# Editing a minibinder against a Chloroflexota thiol peroxidase

The starting design was a helical minibinder of 84 residues that rested its first and third helices against a thiol peroxidase from Chloroflexota. All structures and outcomes described here were computed, not measured.

Target sequence: MSERTVTYLGDLIVHLDGQRLTAGDEAPEVTVQSKFHTPFDLLGDTPGKIRLVSSVPSLDTAICNEQTMLLSKEVAEMGDEFAFITVSMDLPFAQDRWCSVAGVPRNVVLSDYRDGNFGMAYGTTIRELRILHRALFVVDDENFICYVQYLPEVHEHPDYATALAVLKGLA

Starting design: SAAGIRQAQEMLAEMQGQLKDLAEDLGERNGSPEVLKRLHDRFQREIAATGLSQEIKRELGRQVRGLYKHMLRKLEKKLAEKAQ

Binder helix 1 followed the target's last helix, with Gln16 and Lys20 hydrogen bonding to backbone near the chain's end, while Leu12 lay against target Tyr147. Helix 3 stretched from target Thr22 to an acidic patch, Asp140 and Glu142, which faced binder His70 and Arg73.

## Step 1: G66A

Binder Gly66, in helix 3, only grazed target Gly24. With alanine there, the design ranked far higher and became the parent, the design on which further edits were made. Ala66 packed against target Ala23, and binder Lys20 gained a hydrogen bond to the backbone of target Gly169. The methyl group probably filled a small gap, and alanine also favors a helix more than glycine does.

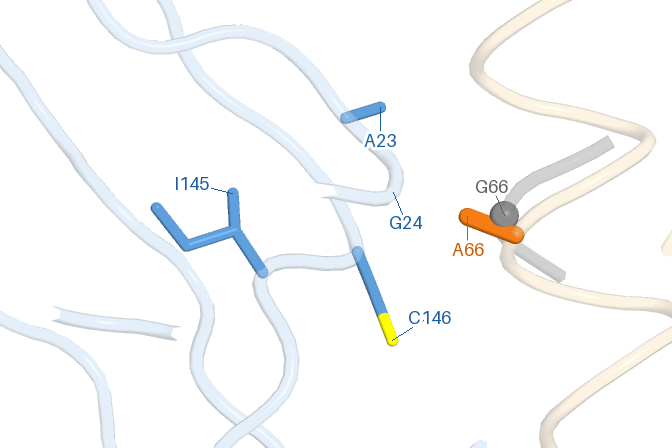
G66A near target Ala23, Gly24, Ile145 and Cys146, with the old residue gray, the new one orange and the target's residues blue. These views use one predicted model apiece and draw its polar contacts as dashes; the text follows the consensus of the predictions, so the two can differ.

## Step 2: K77M

Lys77, late in binder helix 3, formed a salt bridge with target Glu142. The methionine variant ranked lower and was dropped. Met77 hardly reached Glu142, and binder Lys74 traded its backbone hydrogen bond with target Ala171 for a salt bridge with target Asp141. These contacts alone did not settle the cause of the decline.

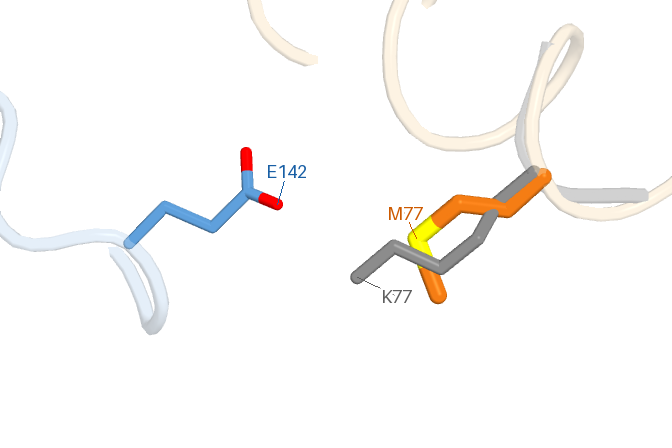
K77M beside target Glu142.

## Step 3: K74I

Isoleucine replaced binder Lys74, which reached from helix 3 to hydrogen bond with the backbone of target Ala171. This design ranked far lower, and the parent stayed. It could not be placed reliably on the target. A branched hydrocarbon cannot donate a hydrogen bond, so it plausibly suited the polar end of the target chain poorly.

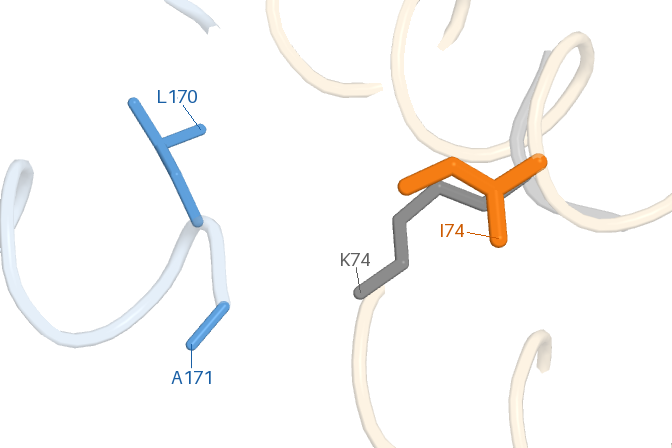
K74I laid onto the parent's pose, near target Leu170 and Ala171.

## Step 4: R62N/R65E

In binder helix 3, Arg62 lay against target Thr22, while Arg65 had no lasting partner on the target. The pair of edits left the ranking about the same and was not kept. Asn62 brushed target Thr22 and Ala23, and Glu65 stayed out of the interface. Neither arginine appeared essential.

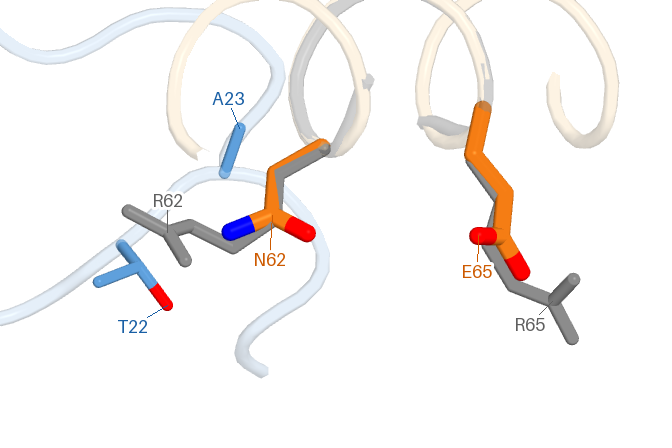
R62N/R65E with target Thr22 and Ala23.

## Step 5: Q9H

Binder Gln9, in helix 1, hydrogen bonded to target Asp159. Histidine ranked about level with it, so glutamine remained. His9 preserved that bond, added one to target Thr162 and packed against both residues. Extra contacts need not improve a design, perhaps because polar groups must give up water to make them.

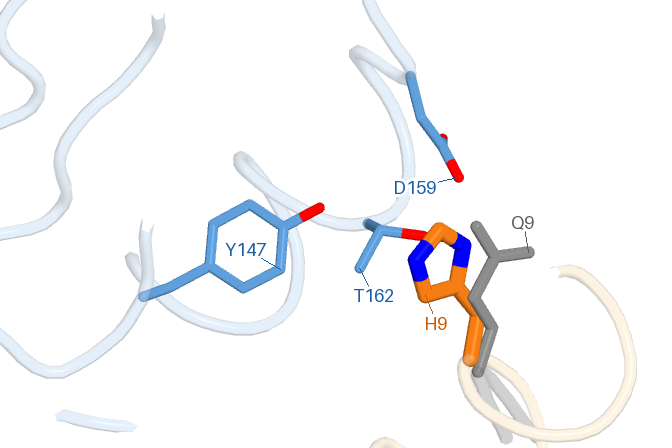
Q9H among target Tyr147, Asp159 and Thr162.

## Step 6: K20L

From binder helix 1, Lys20 hydrogen bonded to the backbone of target Gly169 and Ala171. Leucine sent the design far lower in the ranking and was discarded. No dependable pose emerged. The end of a helix exposes carbonyl oxygens that suit an ammonium group, and leucine presumably had nothing to offer them.

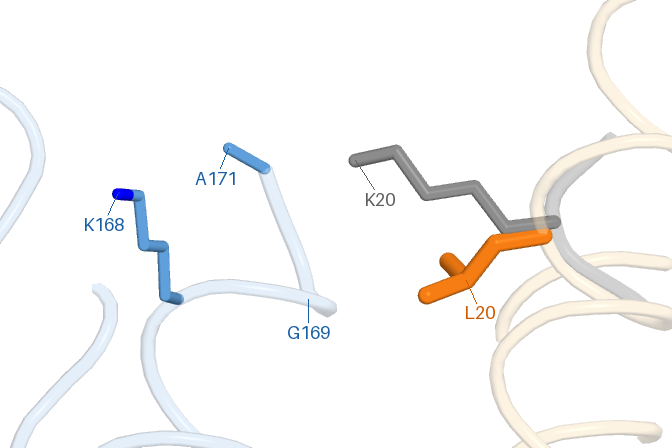
K20L superimposed on the parent's pose, beside target Lys168, Gly169 and Ala171.

## Step 7: Q16F

This edit put phenylalanine in place of binder Gln16, a helix 1 residue hydrogen bonded to the backbone of target Val166. The variant ranked far lower and was set aside. The ring packed against target Val166, Gly169 and Leu170, but the hydrogen bond was gone, as was the one from binder Lys20 to target Ala171. Added packing, including some by binder Gln9 and Lys20, apparently could not replace those bonds.

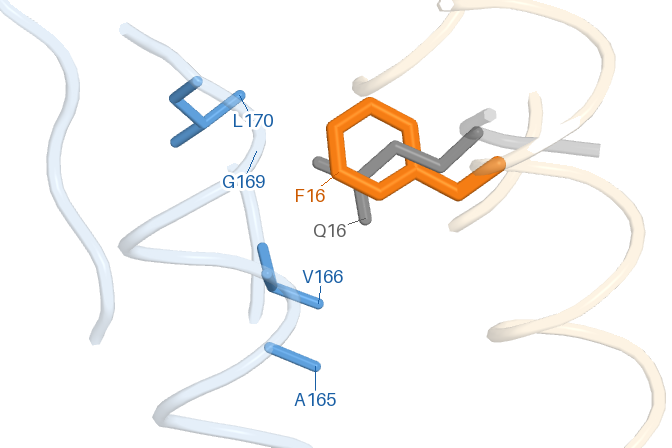
Q16F facing target Ala165, Val166, Gly169 and Leu170.

## Step 8: Q9L/K20M

Two polar residues in binder helix 1 changed together: Gln9, bonded to target Asp159, and Lys20, bonded to the backbone of target Gly169 and Ala171. The result ranked far lower than the parent, which was retained. Its position on the target was uncertain. Losing the lysine's ammonium group was a plausible cause, given step 6, but the two edits could not be separated.

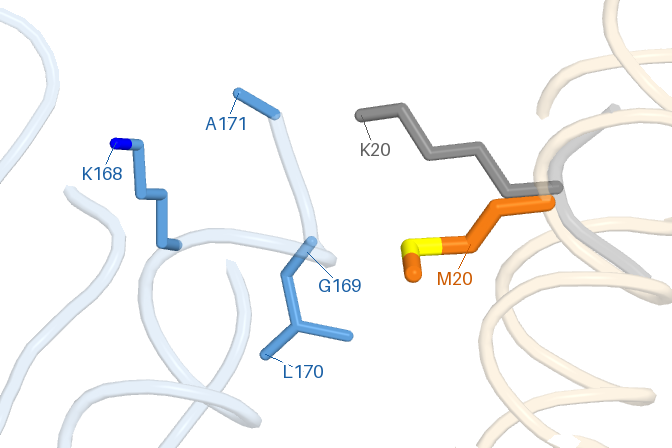
K20M overlaid on the parent's pose, with target Lys168, Gly169, Leu170 and Ala171.

## Step 9: Q9N/Q63S

Both edits shortened a binder glutamine. Gln9 bonded to target Asp159, and Gln63, in helix 3, rested on target Ala23 and Tyr147. The variant ranked higher and became the parent. Asn9 held the Asp159 bond and packed against target Thr162, whereas Ser63 made only glancing contact. Elsewhere, binder Leu12 met target Val166, and binder Glu59 formed a salt bridge with target Arg20. Shorter side chains may have let the helices settle differently, though neither edit could be credited alone.

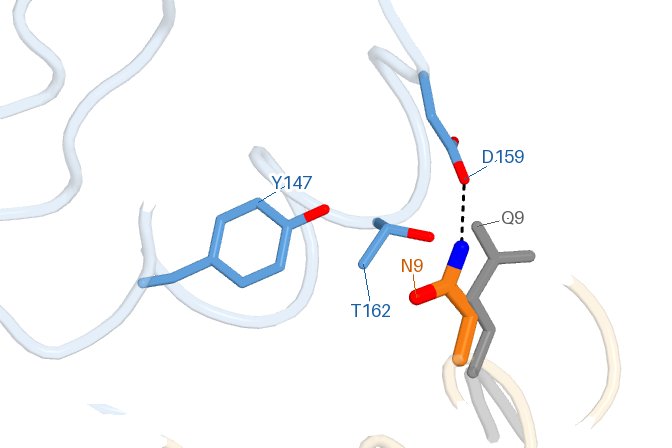
Q9N with target Tyr147, Asp159 and Thr162.

## Step 10: K20F

Binder Lys20, still bonded to the backbone of target Gly169 and Ala171, became phenylalanine. The design ranked lower, so lysine stayed. Phe20 merely skimmed those residues. As with leucine, the likely problem was a side chain unable to donate hydrogen bonds.

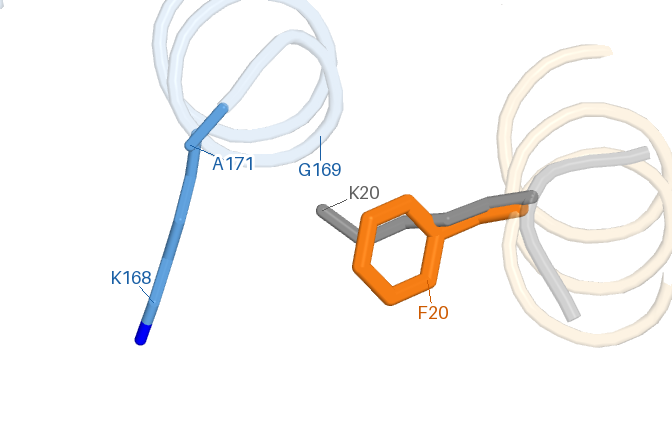
K20F near target Lys168, Gly169 and Ala171.

## Step 11: E55D

Glu55, in binder helix 3, made no consistent contact with the target. Aspartate ranked about the same and was not adopted. It found no partner either, so a similar ranking was reasonable for an edit that also preserved the charge.

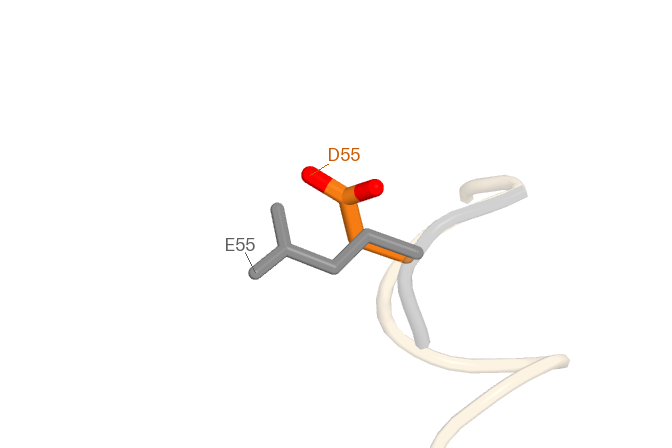
E55D, with no target residue close enough to be drawn.

## Step 12: N9Y/Q16S

In binder helix 1, Asn9 contacted target Asp159 and Thr162, while Gln16 bonded to the backbone of target Val166 and packed against it and Gly169. Together the edits ranked far lower, and neither was kept.

Tyr9 hydrogen bonded to target Gln149 instead of Asp159, and Ser16 scarcely reached the target helix. Binder Lys20 shifted from the backbone of target Gly169 and Ala171 to that of Lys168, and binder Leu67 gained contact with target Leu170. The disrupted backbone bonds offered a likely explanation, although the bulky tyrosine may also have contributed.

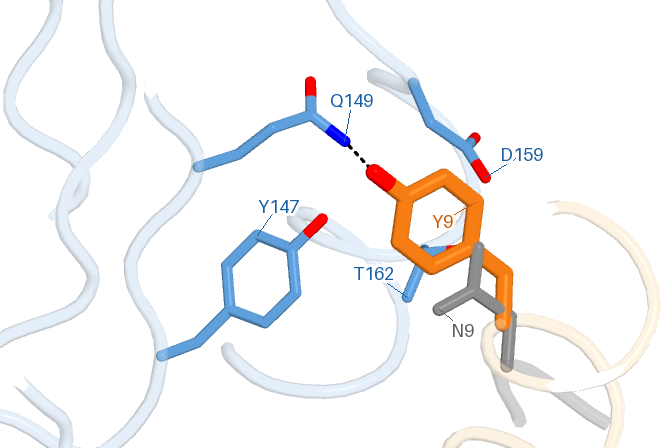
N9Y among target Tyr147, Gln149, Asp159 and Thr162.

## Step 13: A13V

Ala13, in binder helix 1, had no stable contact with the target. Valine ranked higher, and this variant took over as the parent. Val13 packed against target Ala165. The slightly larger hydrophobic side chain probably spanned a gap while leaving the nearby hydrogen bonds intact.

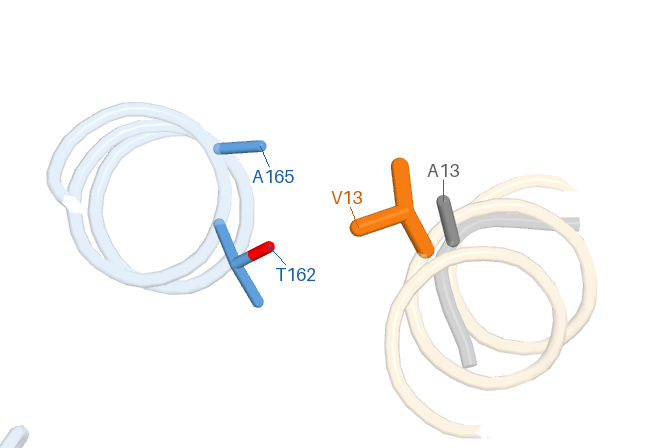
A13V opposite target Thr162 and Ala165.

## Step 14: R62L

Leucine replaced binder Arg62, which leaned on target Thr22. The ranking hardly moved, and the parent stood. Leu62 touched target Thr22 and Ala23 only lightly. Together with step 4, this suggested that the arginine's packing contributed little.

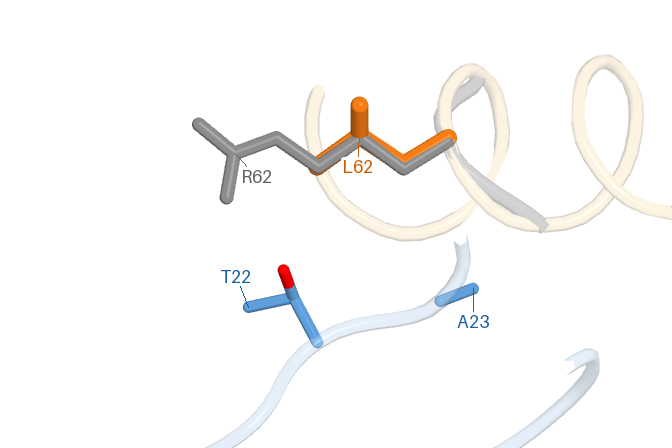
R62L beside target Thr22 and Ala23.

## Step 15: K77E

This edit reversed the charge of binder Lys77, the salt bridge partner of target Glu142. The variant ranked about even with the parent and was not carried forward. Glu77 sat near the like charge of Glu142, and binder Lys74 again switched from target Ala171 to Asp141. The bridge from position 77 therefore seemed dispensable, and the contacts did not explain why methionine had fared worse in an earlier parent.

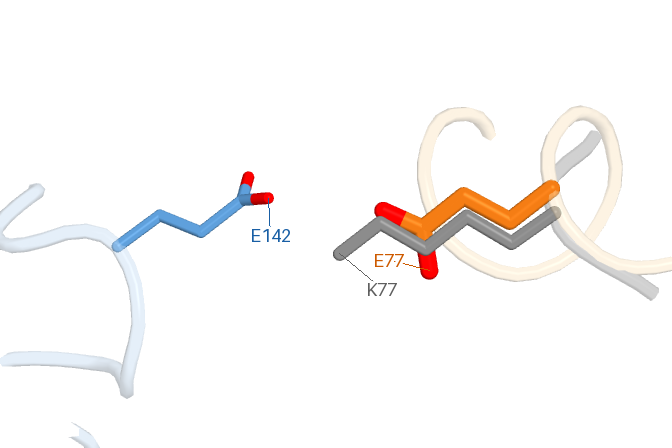
K77E next to target Glu142.

## Step 16: M71F

Met71, in binder helix 3, just brushed target Gly169. Phenylalanine made no real difference to the ranking, so methionine stayed. The ring was equally peripheral, and binder Lys20 lost its bond to target Gly169. Its remaining bond to target Ala171 may have sufficed.

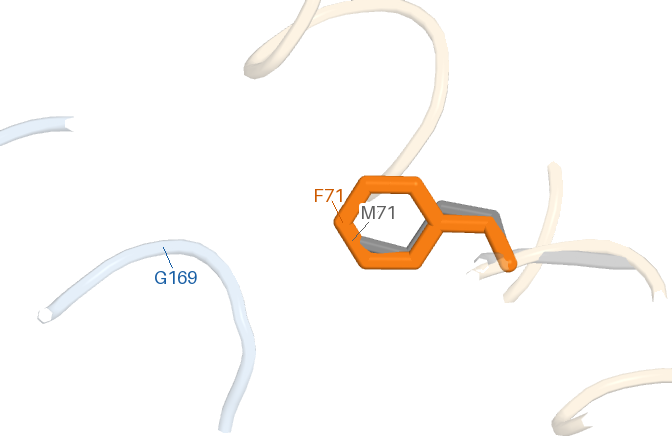
M71F near target Gly169.

## Step 17: R62W/R73W

Tryptophans replaced two arginines in binder helix 3. Arg62 lay on target Thr22, while Arg73 formed salt bridges with target Asp140 and Glu142 and packed against Phe144. This design ranked far lower and was dropped. Trp62 packed against target Thr22 and Ala23, and Trp73 against Glu142, but the salt bridges from binder positions 73 and 77 disappeared. Since position 62 had tolerated other edits, removing Arg73 from the acidic patch was the likelier cause, though it was not tested alone.

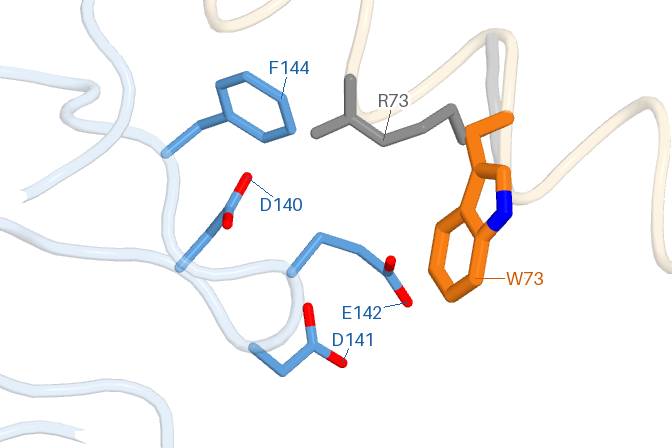
R73W with target Asp140, Asp141, Glu142 and Phe144.

## Step 18: A66L/K77Y

In binder helix 3, Ala66 sat against target Ala23, and Lys77 paired with target Glu142. The double edit ranked far lower, leaving the parent in place. Leu66 packed against target Phe144 and Cys146 instead, and Tyr77 found no steady partner.

New contacts appeared at binder positions 9, 13 and 63. However, binder Lys20 and His70 lost their respective bonds to target Gly169 and Asp140, and binder Leu67 left target Cys146. Leucine may have been too large and shifted the interface, but the tyrosine could have shared the blame.

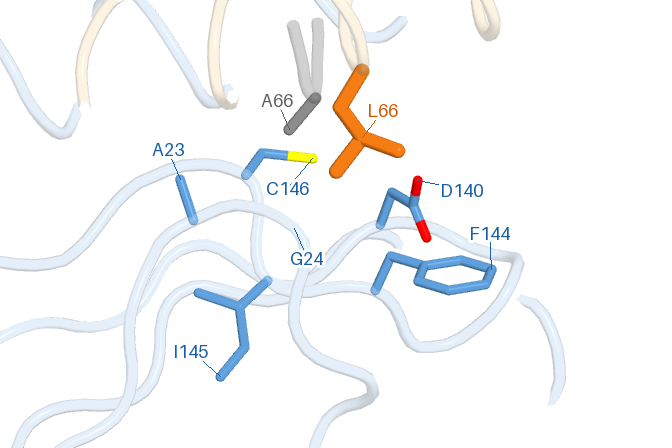
A66L among target Ala23, Gly24, Asp140, Phe144, Ile145 and Cys146.

## The final design: Q9N/A13V/Q63S/G66A

The best design overall came from step 13 and carried the edits of steps 1, 9 and 13. It ranked far higher than the start, and its interface was predicted with confidence.

Final sequence: SAAGIRQANEMLVEMQGQLKDLAEDLGERNGSPEVLKRLHDRFQREIAATGLSQEIKRELGRSVRALYKHMLRKLEKKLAEKAQ

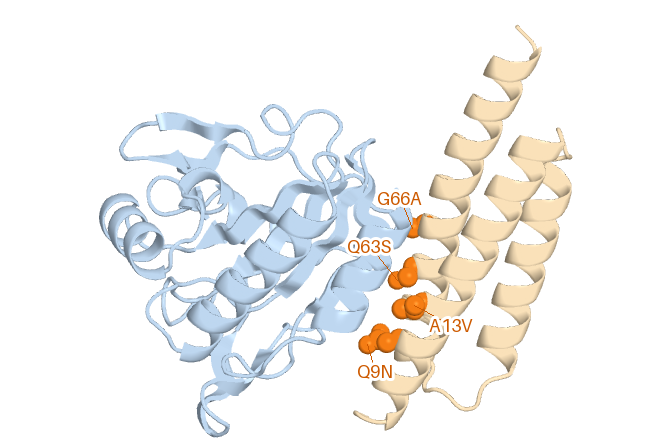
The whole final complex, with the target pale blue, the binder pale orange and the side chains that differ from the start as orange spheres.

## What this target wants from a binder

The predictions favored hydrogen bond donors around the end of the target's last helix: glutamine at binder position 16 and lysines at 20 and 74. Every hydrophobic replacement there ranked lower or far lower. They also appeared to favor binder Arg73 against target Asp140 and Glu142. Binder Leu12, Glu59, Leu67 and His70 made contacts too, but were never edited.

Added packing was favored when the side chain was small, as with binder Ala66 against target Ala23 and binder Val13 against target Ala165. Binder Asn9 and Ser63 were favored as a pair. Positions 55, 62, 65 and 71 each tolerated some change, while position 77 gave mixed results. On these predictions, a designer should be wary of bulk at position 66 and avoid trading backbone hydrogen bonds or the charge at position 73 for hydrophobic surface.